Changing a minibinder against TsaE

The target is tRNA threonylcarbamoyladenosine biosynthesis protein TsaE from Bacteroidota.

Target sequence: MMLKASSLAELDEIAKRIIDCSKEKKVILFYGEMGAGKTTLIKIICKLLKVEDLTSSPTFSLVNEYYSPLLEESVYHFDFYRVDEEEEAMDMGVEDYFYSDSYCLVEWPEKIPNLLPESYVTVRVEQKAEERIYTIQ

Starting binder: GPSLAFLKREYRRAKALRREAKERFQAIRRARKGMSPEEREANRGSADELRDLSRYLAELNRLIFFLYQQIKAAQ

Computed backbone of the complex, before any changes:
Amino acid sequence: MMLKASSLAELDEIAKRIIDCSKEKKVILFYGEMGAGKTTLIKIICKLLKVEDLTSSPTFSLVNEYYSPLLEESVYHFDFYRVDEEEEAMDMGVEDYFYSDSYCLVEWPEKIPNLLPESYVTVRVEQKAEERIYTIQ
Amino acid sequence: GPSLAFLKREYRRAKALRREAKERFQAIRRARKGMSPEEREANRGSADELRDLSRYLAELNRLIFFLYQQIKAAQ
């Protein structure tokens, strides 16, 4: 599925579509260059899931754990950008989150290719001319 | 600074605390999923506990990351 956006208002609709596609596969992998808009899209998704916490990319953690009173469960935001070796993520126990049946919103999943679960949704963000292209698979 | 042995012990302890808190969180979550809307309202304290546990788990994740980085630097 390929969607296009050129405004913040259109991002809400894209985030809704991602959530709709992920009801059975709550691990969502975000691919795209730095600055492509992955974190902004994740913030919108967290807002739609009624996360109470102030959301940001993890700086002092591999995972930020947020709470959604709507879902009555945690929502997890991962950023593996600073991971040098996949074994670091494994030792810190990140795999367990992928089997928790909770939303896992994963930035830089290419840093941990062997830790990913068998089933997930992918979102690829690309800037093309004056618009962004979102490929949801 | 703290010894490598101390850091590793605290790291294992933090992960054990996280495991225990995750188990408690999931137990409450499962119990609430089995409740009617009326039961959920009557048991709102358990929803507050889920929120508190989630925040505690977030603190533990930061501690675990910090200890891992200290261990890495000491090796």

All structures and effects on binding here are computed predictions, not measurements.

1. The first variant carries R62P and F65W. Binder R62 only grazes target F60 and S61, while F65 rests on target F60, S61, L62 and M92. It is predicted to outperform the starting design and becomes the running best. P62 sits against target S61, and W65 reaches target E88 while giving up F60. The larger ring may cover this partly hydrophobic patch better, though either change could be responsible.

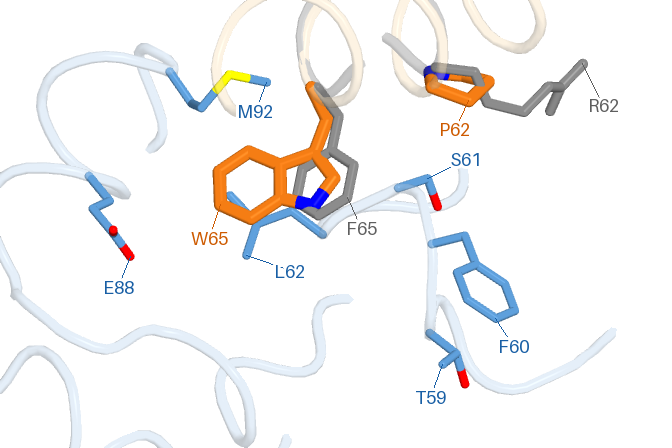
F65W and R62P beside target F60, S61, L62, E88 and M92, with old side chains gray, new ones orange and target residues blue. Dashes in these pictures mark polar contacts in a single prediction; some don't hold up in repeat predictions, and the text doesn't count them.

2. Next come R44A, R51A and K72L. Binder R44 has no steady contact, R51 forms a salt bridge with target E52, and K72 pairs with target D84 and E88. The changes leave the predicted hold looser and are dropped. Those salt bridges vanish, as does binder R55's with target E52. Removing so much positive charge at once probably suits this acidic surface poorly.

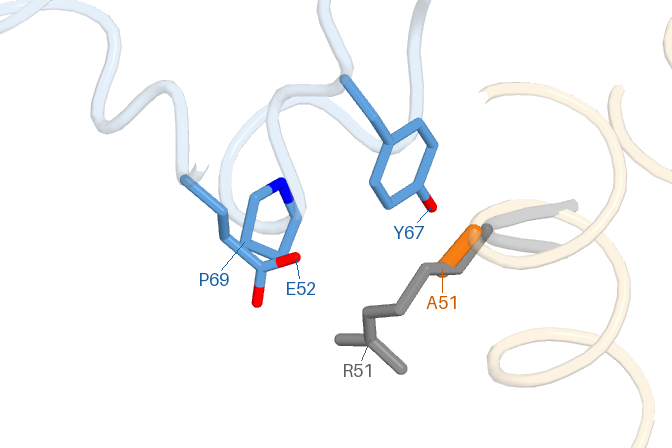
R51A with target E52, Y67 and P69.

3. This variant combines K22I, S54D and I64V. Binder K22 hydrogen-bonds to target Y97, S54 hydrogen-bonds to target S74, and I64 leans on target M92. The result is predicted to grip far less firmly than the running best and is discarded. The binder docks differently, with I22 on target F60 and D54 by target S61, L62 and M92. An aspartate may be unwelcome in the original site, near target E65.

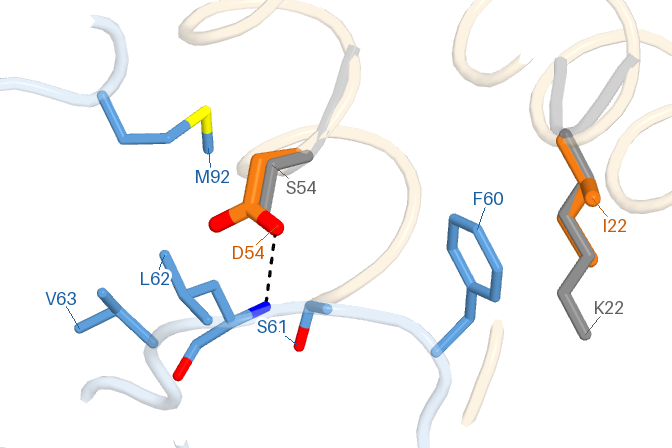
S54D and K22I near target F60, S61, L62 and M92, with the old binder laid onto the new pose.

4. K22L and P62E replace the binder's contacts with target Y97 and S61, respectively. The predicted verdict is greatly reduced binding, so neither stays. L22 lies against target D96 and Y97, E62 hardly reaches target S61, and binder S54 and Y68 lose hydrogen bonds. Leucine cannot make lysine's polar contacts, which may explain part of the loss.

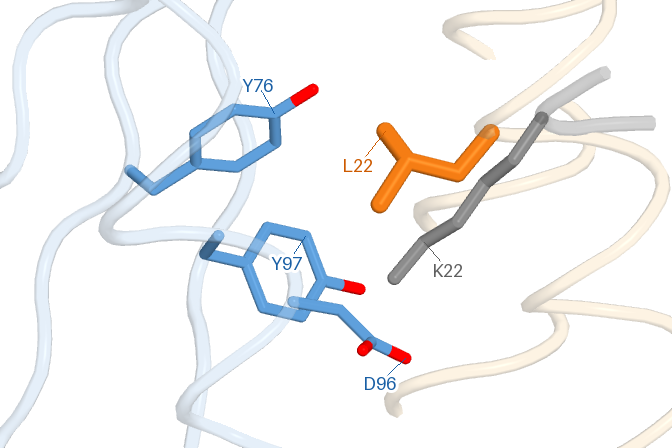
K22L with target Y76, D96 and Y97.

5. The changes are R18Y, L50M and S54V. Binder R18 hydrogen-bonds to the backbone of target M92, L50 touches target Y67 and E72, and S54 meets target Y67 and S74. With these in place, the binder is predicted to outbind the running best, and replaces it. Y18 hydrogen-bonds to target E65 and Y97, M50 keeps leucine's partners, and V54 lies along the target strand at E65, Y66 and Y67. Binder K22 now pairs with target E65. Closer packing and this polar network probably share the credit.

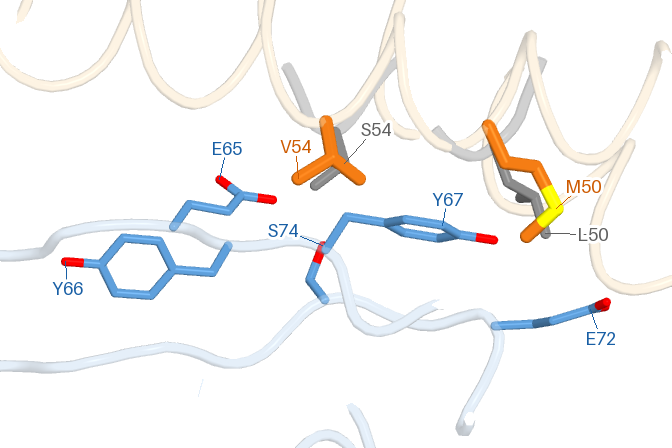
S54V and L50M with target E65, Y66, Y67, E72 and S74.

6. F25W and V54F enlarge binder residues that meet at target Y67, with F25 also touching target E73. The prediction is a looser binder than the running best, and both are dropped. F54 extends to target S74 and Y76, but binder K22 and R29 lose their salt bridges to target E65 and E73. The added bulk may crowd out these pairings.

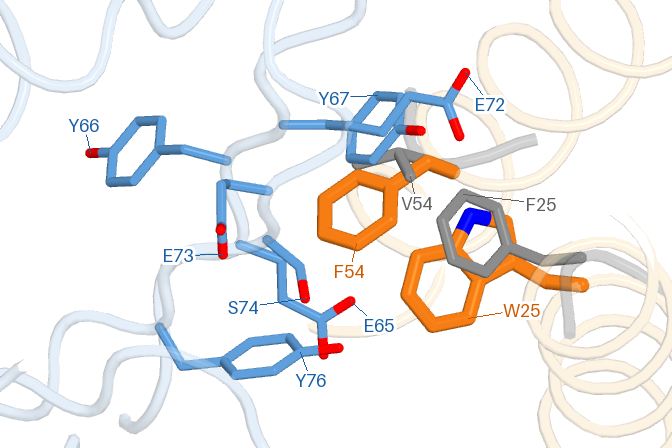
V54F and F25W with target E65, Y67, E73, S74 and Y76.

7. Here R32H, R51E and W65L act together. Binder R32 and R51 pair with target E72 and E52, and W65 covers target S61, L62, E88 and M92. The variant is predicted to fall far below the running best and is set aside. It has no reliable docked position, so its contacts cannot be read. Charge repulsion at target E52 and loss of the large ring are plausible causes.

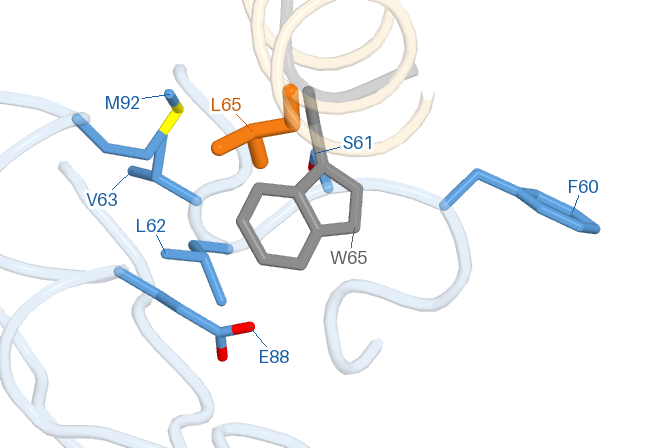
W65L near target S61, L62, E88 and M92, with the variant laid onto the earlier design's pose.

8. This variant makes Y18H, L57I and Y68L. Binder Y18 hydrogen-bonds to target E65 and Y97, L57 touches target E65, and Y68 lies on target E88, D91 and M92. The modelled hold is looser, so the running best stands. H18 keeps only its bond to target Y97, I57 still touches target E65, and L68 retains target D91 and M92. Binder N61 also lets go of target E65, so a thinner network there may be the cost.

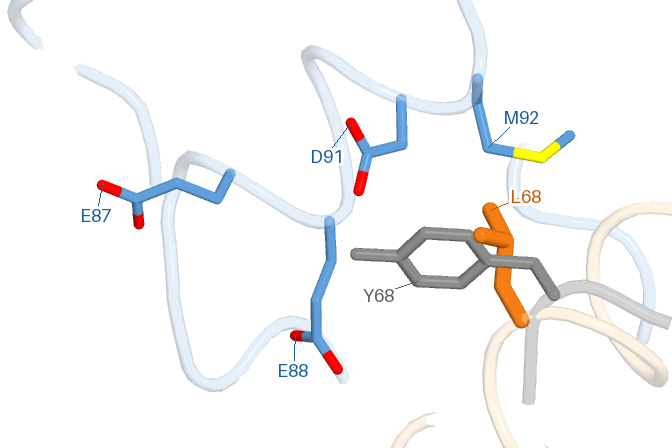
Y68L with target E88, D91 and M92.

9. Next are A47E, N61Q and K72Y. Binder A47 brushes target Y67, N61 contacts target V63 and E65, and K72 now only skims target E85 and E88. The variant is predicted to grip about as firmly as the running best, which stays. Q61 adds a hydrogen bond to target Y97, and Y72 finds no steady partner. E47 bonds to target Y67 but approaches negatively charged target E72, perhaps cancelling any gain.

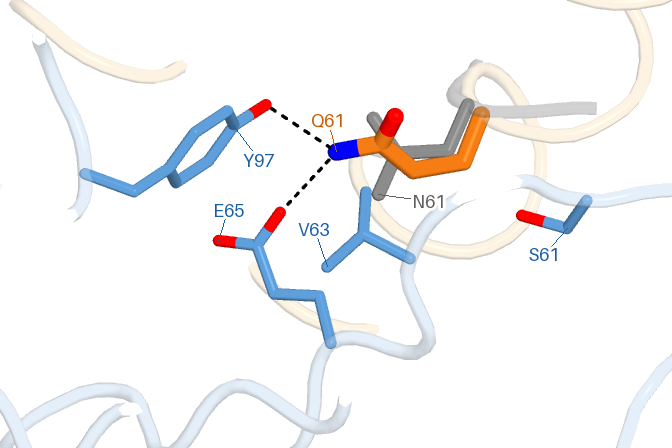
N61Q with target V63, E65 and Y97.

10. K22Q, F25S and Y68F alter binder residues that engage, in order, target E65, S74 and Y76; Y67 and E73; and E88, D91 and M92. The computed verdict is essentially unchanged binding, and none is kept. Q22 makes only glancing contact, S25 none that lasts, and F68 stays on target E88 and M92. The contacts do not explain why so much loss is tolerated.

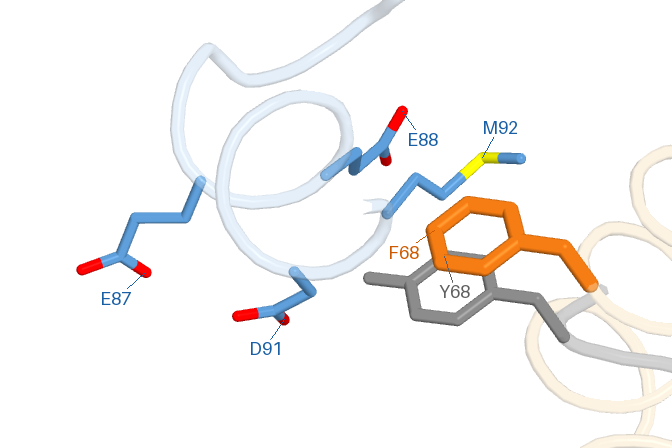
Y68F with target E88, D91 and M92.

11. The changes are Y11D, K22S and R55Y. Binder Y11 rests on target M92, K22 pairs with target E65, and R55 pairs with target E52 and D53. With them in place, the binder is expected to underperform the running best, which remains. D11 and S22 have no steady partners, while Y55 lies on target E52 and D53 and hydrogen-bonds to E52. The overall shift toward negative charge is a likely penalty.

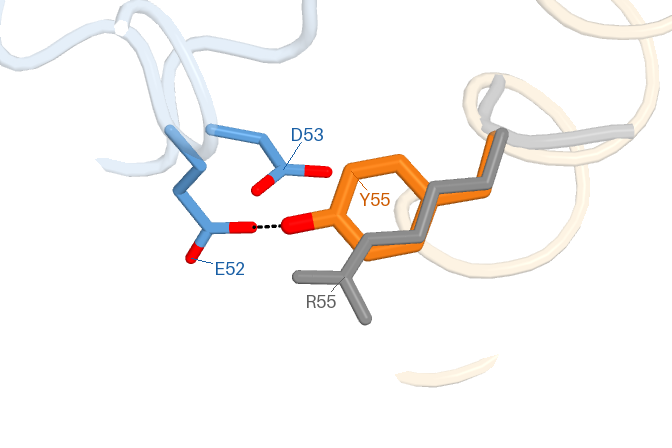
R55Y with target E52 and D53.

12. Q26R and Y68H change a binder glutamine that grazes target E73 and the tyrosine bonded to target D91. The prediction puts this variant on par with the running best, and it is not adopted. R26 just reaches target S100, and H68 keeps target E88 and M92. The hydrogen bond to target D91 again seems dispensable.

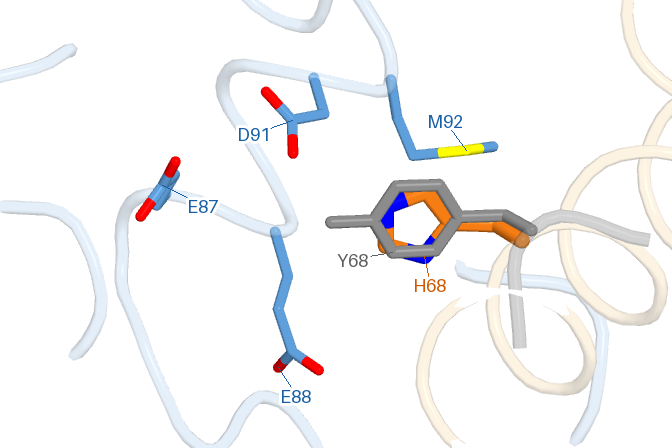
Y68H with target E88, D91 and M92.

13. This variant joins Y18F, K22D and K72A. Binder Y18 and K22 both engage target E65, while K72 has only slight contacts. Its predicted standing is far below the running best, and it is discarded. The binder adopts another pose, with F18 on target S61 and D22 barely at target F60. Removing the tyrosine hydroxyl and reversing the neighbouring charge probably dismantles the network around target E65.

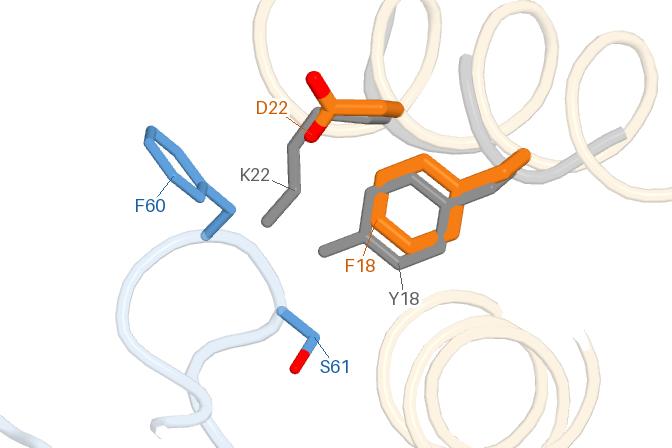
Y18F and K22D near target F60 and S61, with the old binder laid onto the new pose.

14. R55T and Y68R replace the binder residues bonded to target E52 and D53 and to target D91, respectively. They leave the predicted hold about as it was and are not carried forward. T55 has no lasting contact, while R68 forms a salt bridge with target D91 and binder K72 regains target D84. Charge pairs gained at one end may offset those lost at the other.

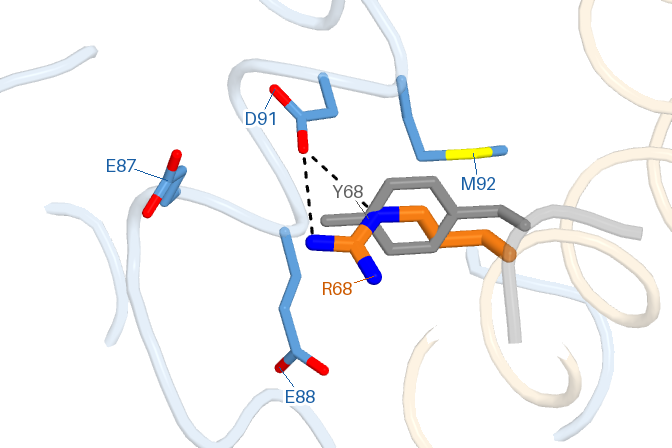
Y68R with target E88, D91 and M92.

15. K22R and R51M change the binder's salt-bridge partners for target E65 and E52. The variant is predicted to grip about as firmly, so the running best continues. R22 lightly touches target Y76, D96, Y97 and S100, and M51 lies along target E52 and Y67. A long side chain may suffice at binder position 51, and a new salt bridge from binder K33 to target E73 may compensate.

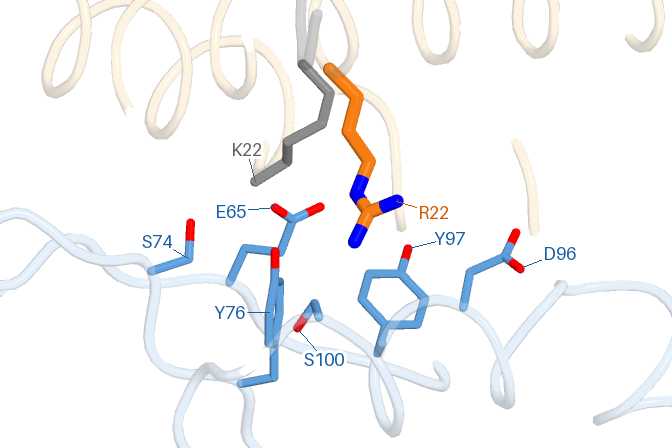
K22R with target E65, Y76, D96, Y97 and S100.

16. The changes are A5P, N61L and P62I. Binder A5 has no steady contact, N61 touches target V63 and hydrogen-bonds to target E65, and P62 rests on target F60 and S61. The predicted verdict is improved binding, making this the running best. P5 stays clear, L61 keeps only target V63, and I62 brushes target P58 and S61. The contacts do not explain the gain, though leucine may suit the nonpolar valine, and removing proline may steady the binder's third helix.

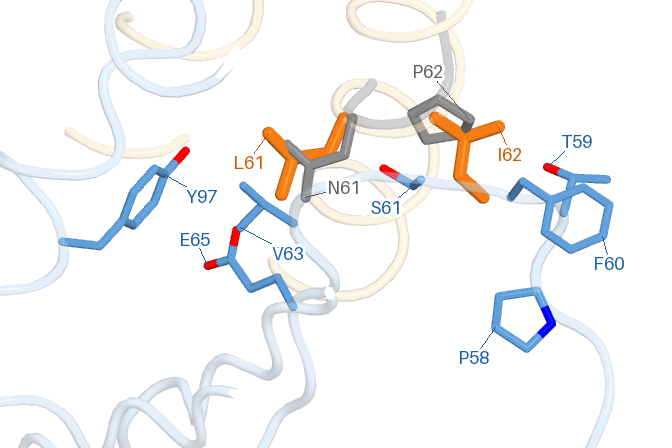
N61L and P62I with target P58, F60, S61, V63 and E65.

17. R32L and L57F alter the binder's salt bridge to target E72 and its packing on target E65. With both in place, the binder is predicted to do far worse than the running best, so they are dropped. L32 loses its partner, F57 remains on target E65, the pose shifts, and binder K22 releases target S74. The lost charge pair, the bulkier ring or both may be responsible.

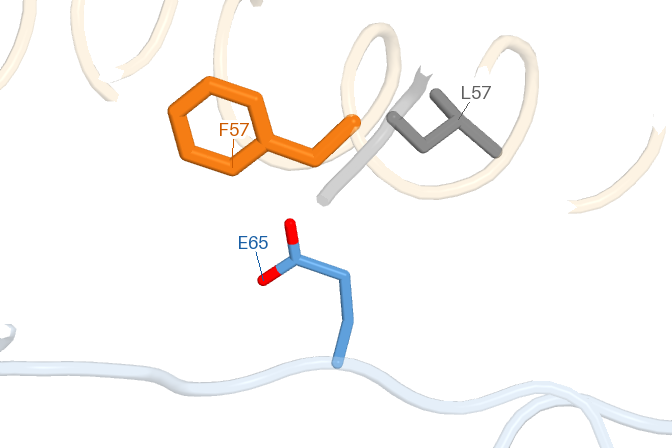
L57F with target E65.

18. This variant makes R51K and Y68A. Binder R51 contacts target E52 and Y67, and Y68 covers target E88, D91 and M92. Predicted binding is on par with the running best, which is retained. K51 preserves arginine's contacts, while A68 scarcely reaches target M92. Binder Y11 and K15 gain hydrogen bonds to the backbone of target D91, perhaps making up for the missing ring.

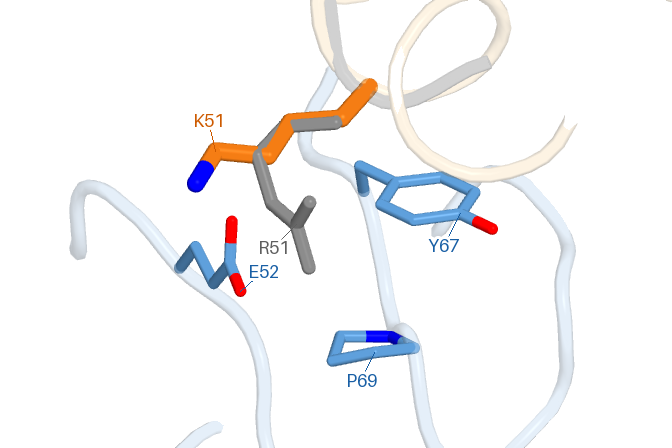
R51K with target E52, Y67 and P69.

The overall best is variant 16, predicted to bind far better than the start, with a confidently modelled interface. It carries A5P, R18Y, L50M, S54V, N61L, R62I and F65W.

Final binder: GPSLPFLKREYRRAKALYREAKERFQAIRRARKGMSPEEREANRGSADEMRDLVRYLAELLILIWFLYQQIKAAQ

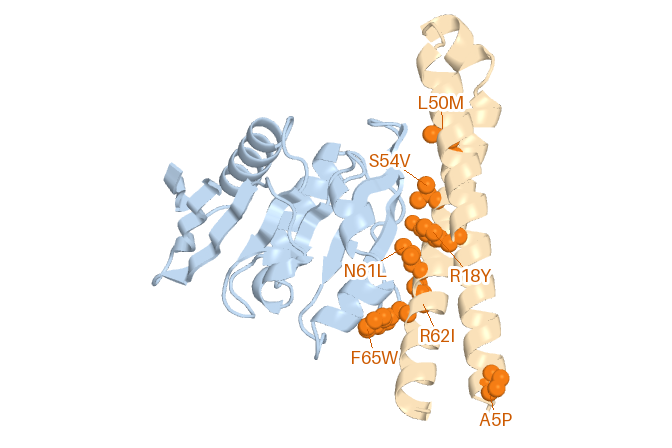
The final complex, with the target pale blue, the binder pale orange and side chains that differ from the start as orange spheres.

The predictions favor a binder whose third helix lays nonpolar side chains along the target: M50 and a compact V54 at Y67, L57 at E65, L61 at V63, and I64 and a large W65 at M92. From the first helix, they favor Y18 hydrogen-bonding to target E65 and Y97, and a long polar residue at 22, whether lysine, arginine or glutamine. Positive side chains at binder positions 29, 32, 51 and 55 complement target E73, E72, E52 and D53, although 51 and 55 can each lose their charge in some combinations. Binder position 68 is permissive, and 25 and 72 accept some substitutions.

The predictions disfavor acidic residues at binder positions 22, 51 and 54, aliphatic ones at 22, aromatic bulk at 54 or 57, and removing Y18, R32 or W65. Every variant changes several residues at once, so each preference is an inference from combined changes.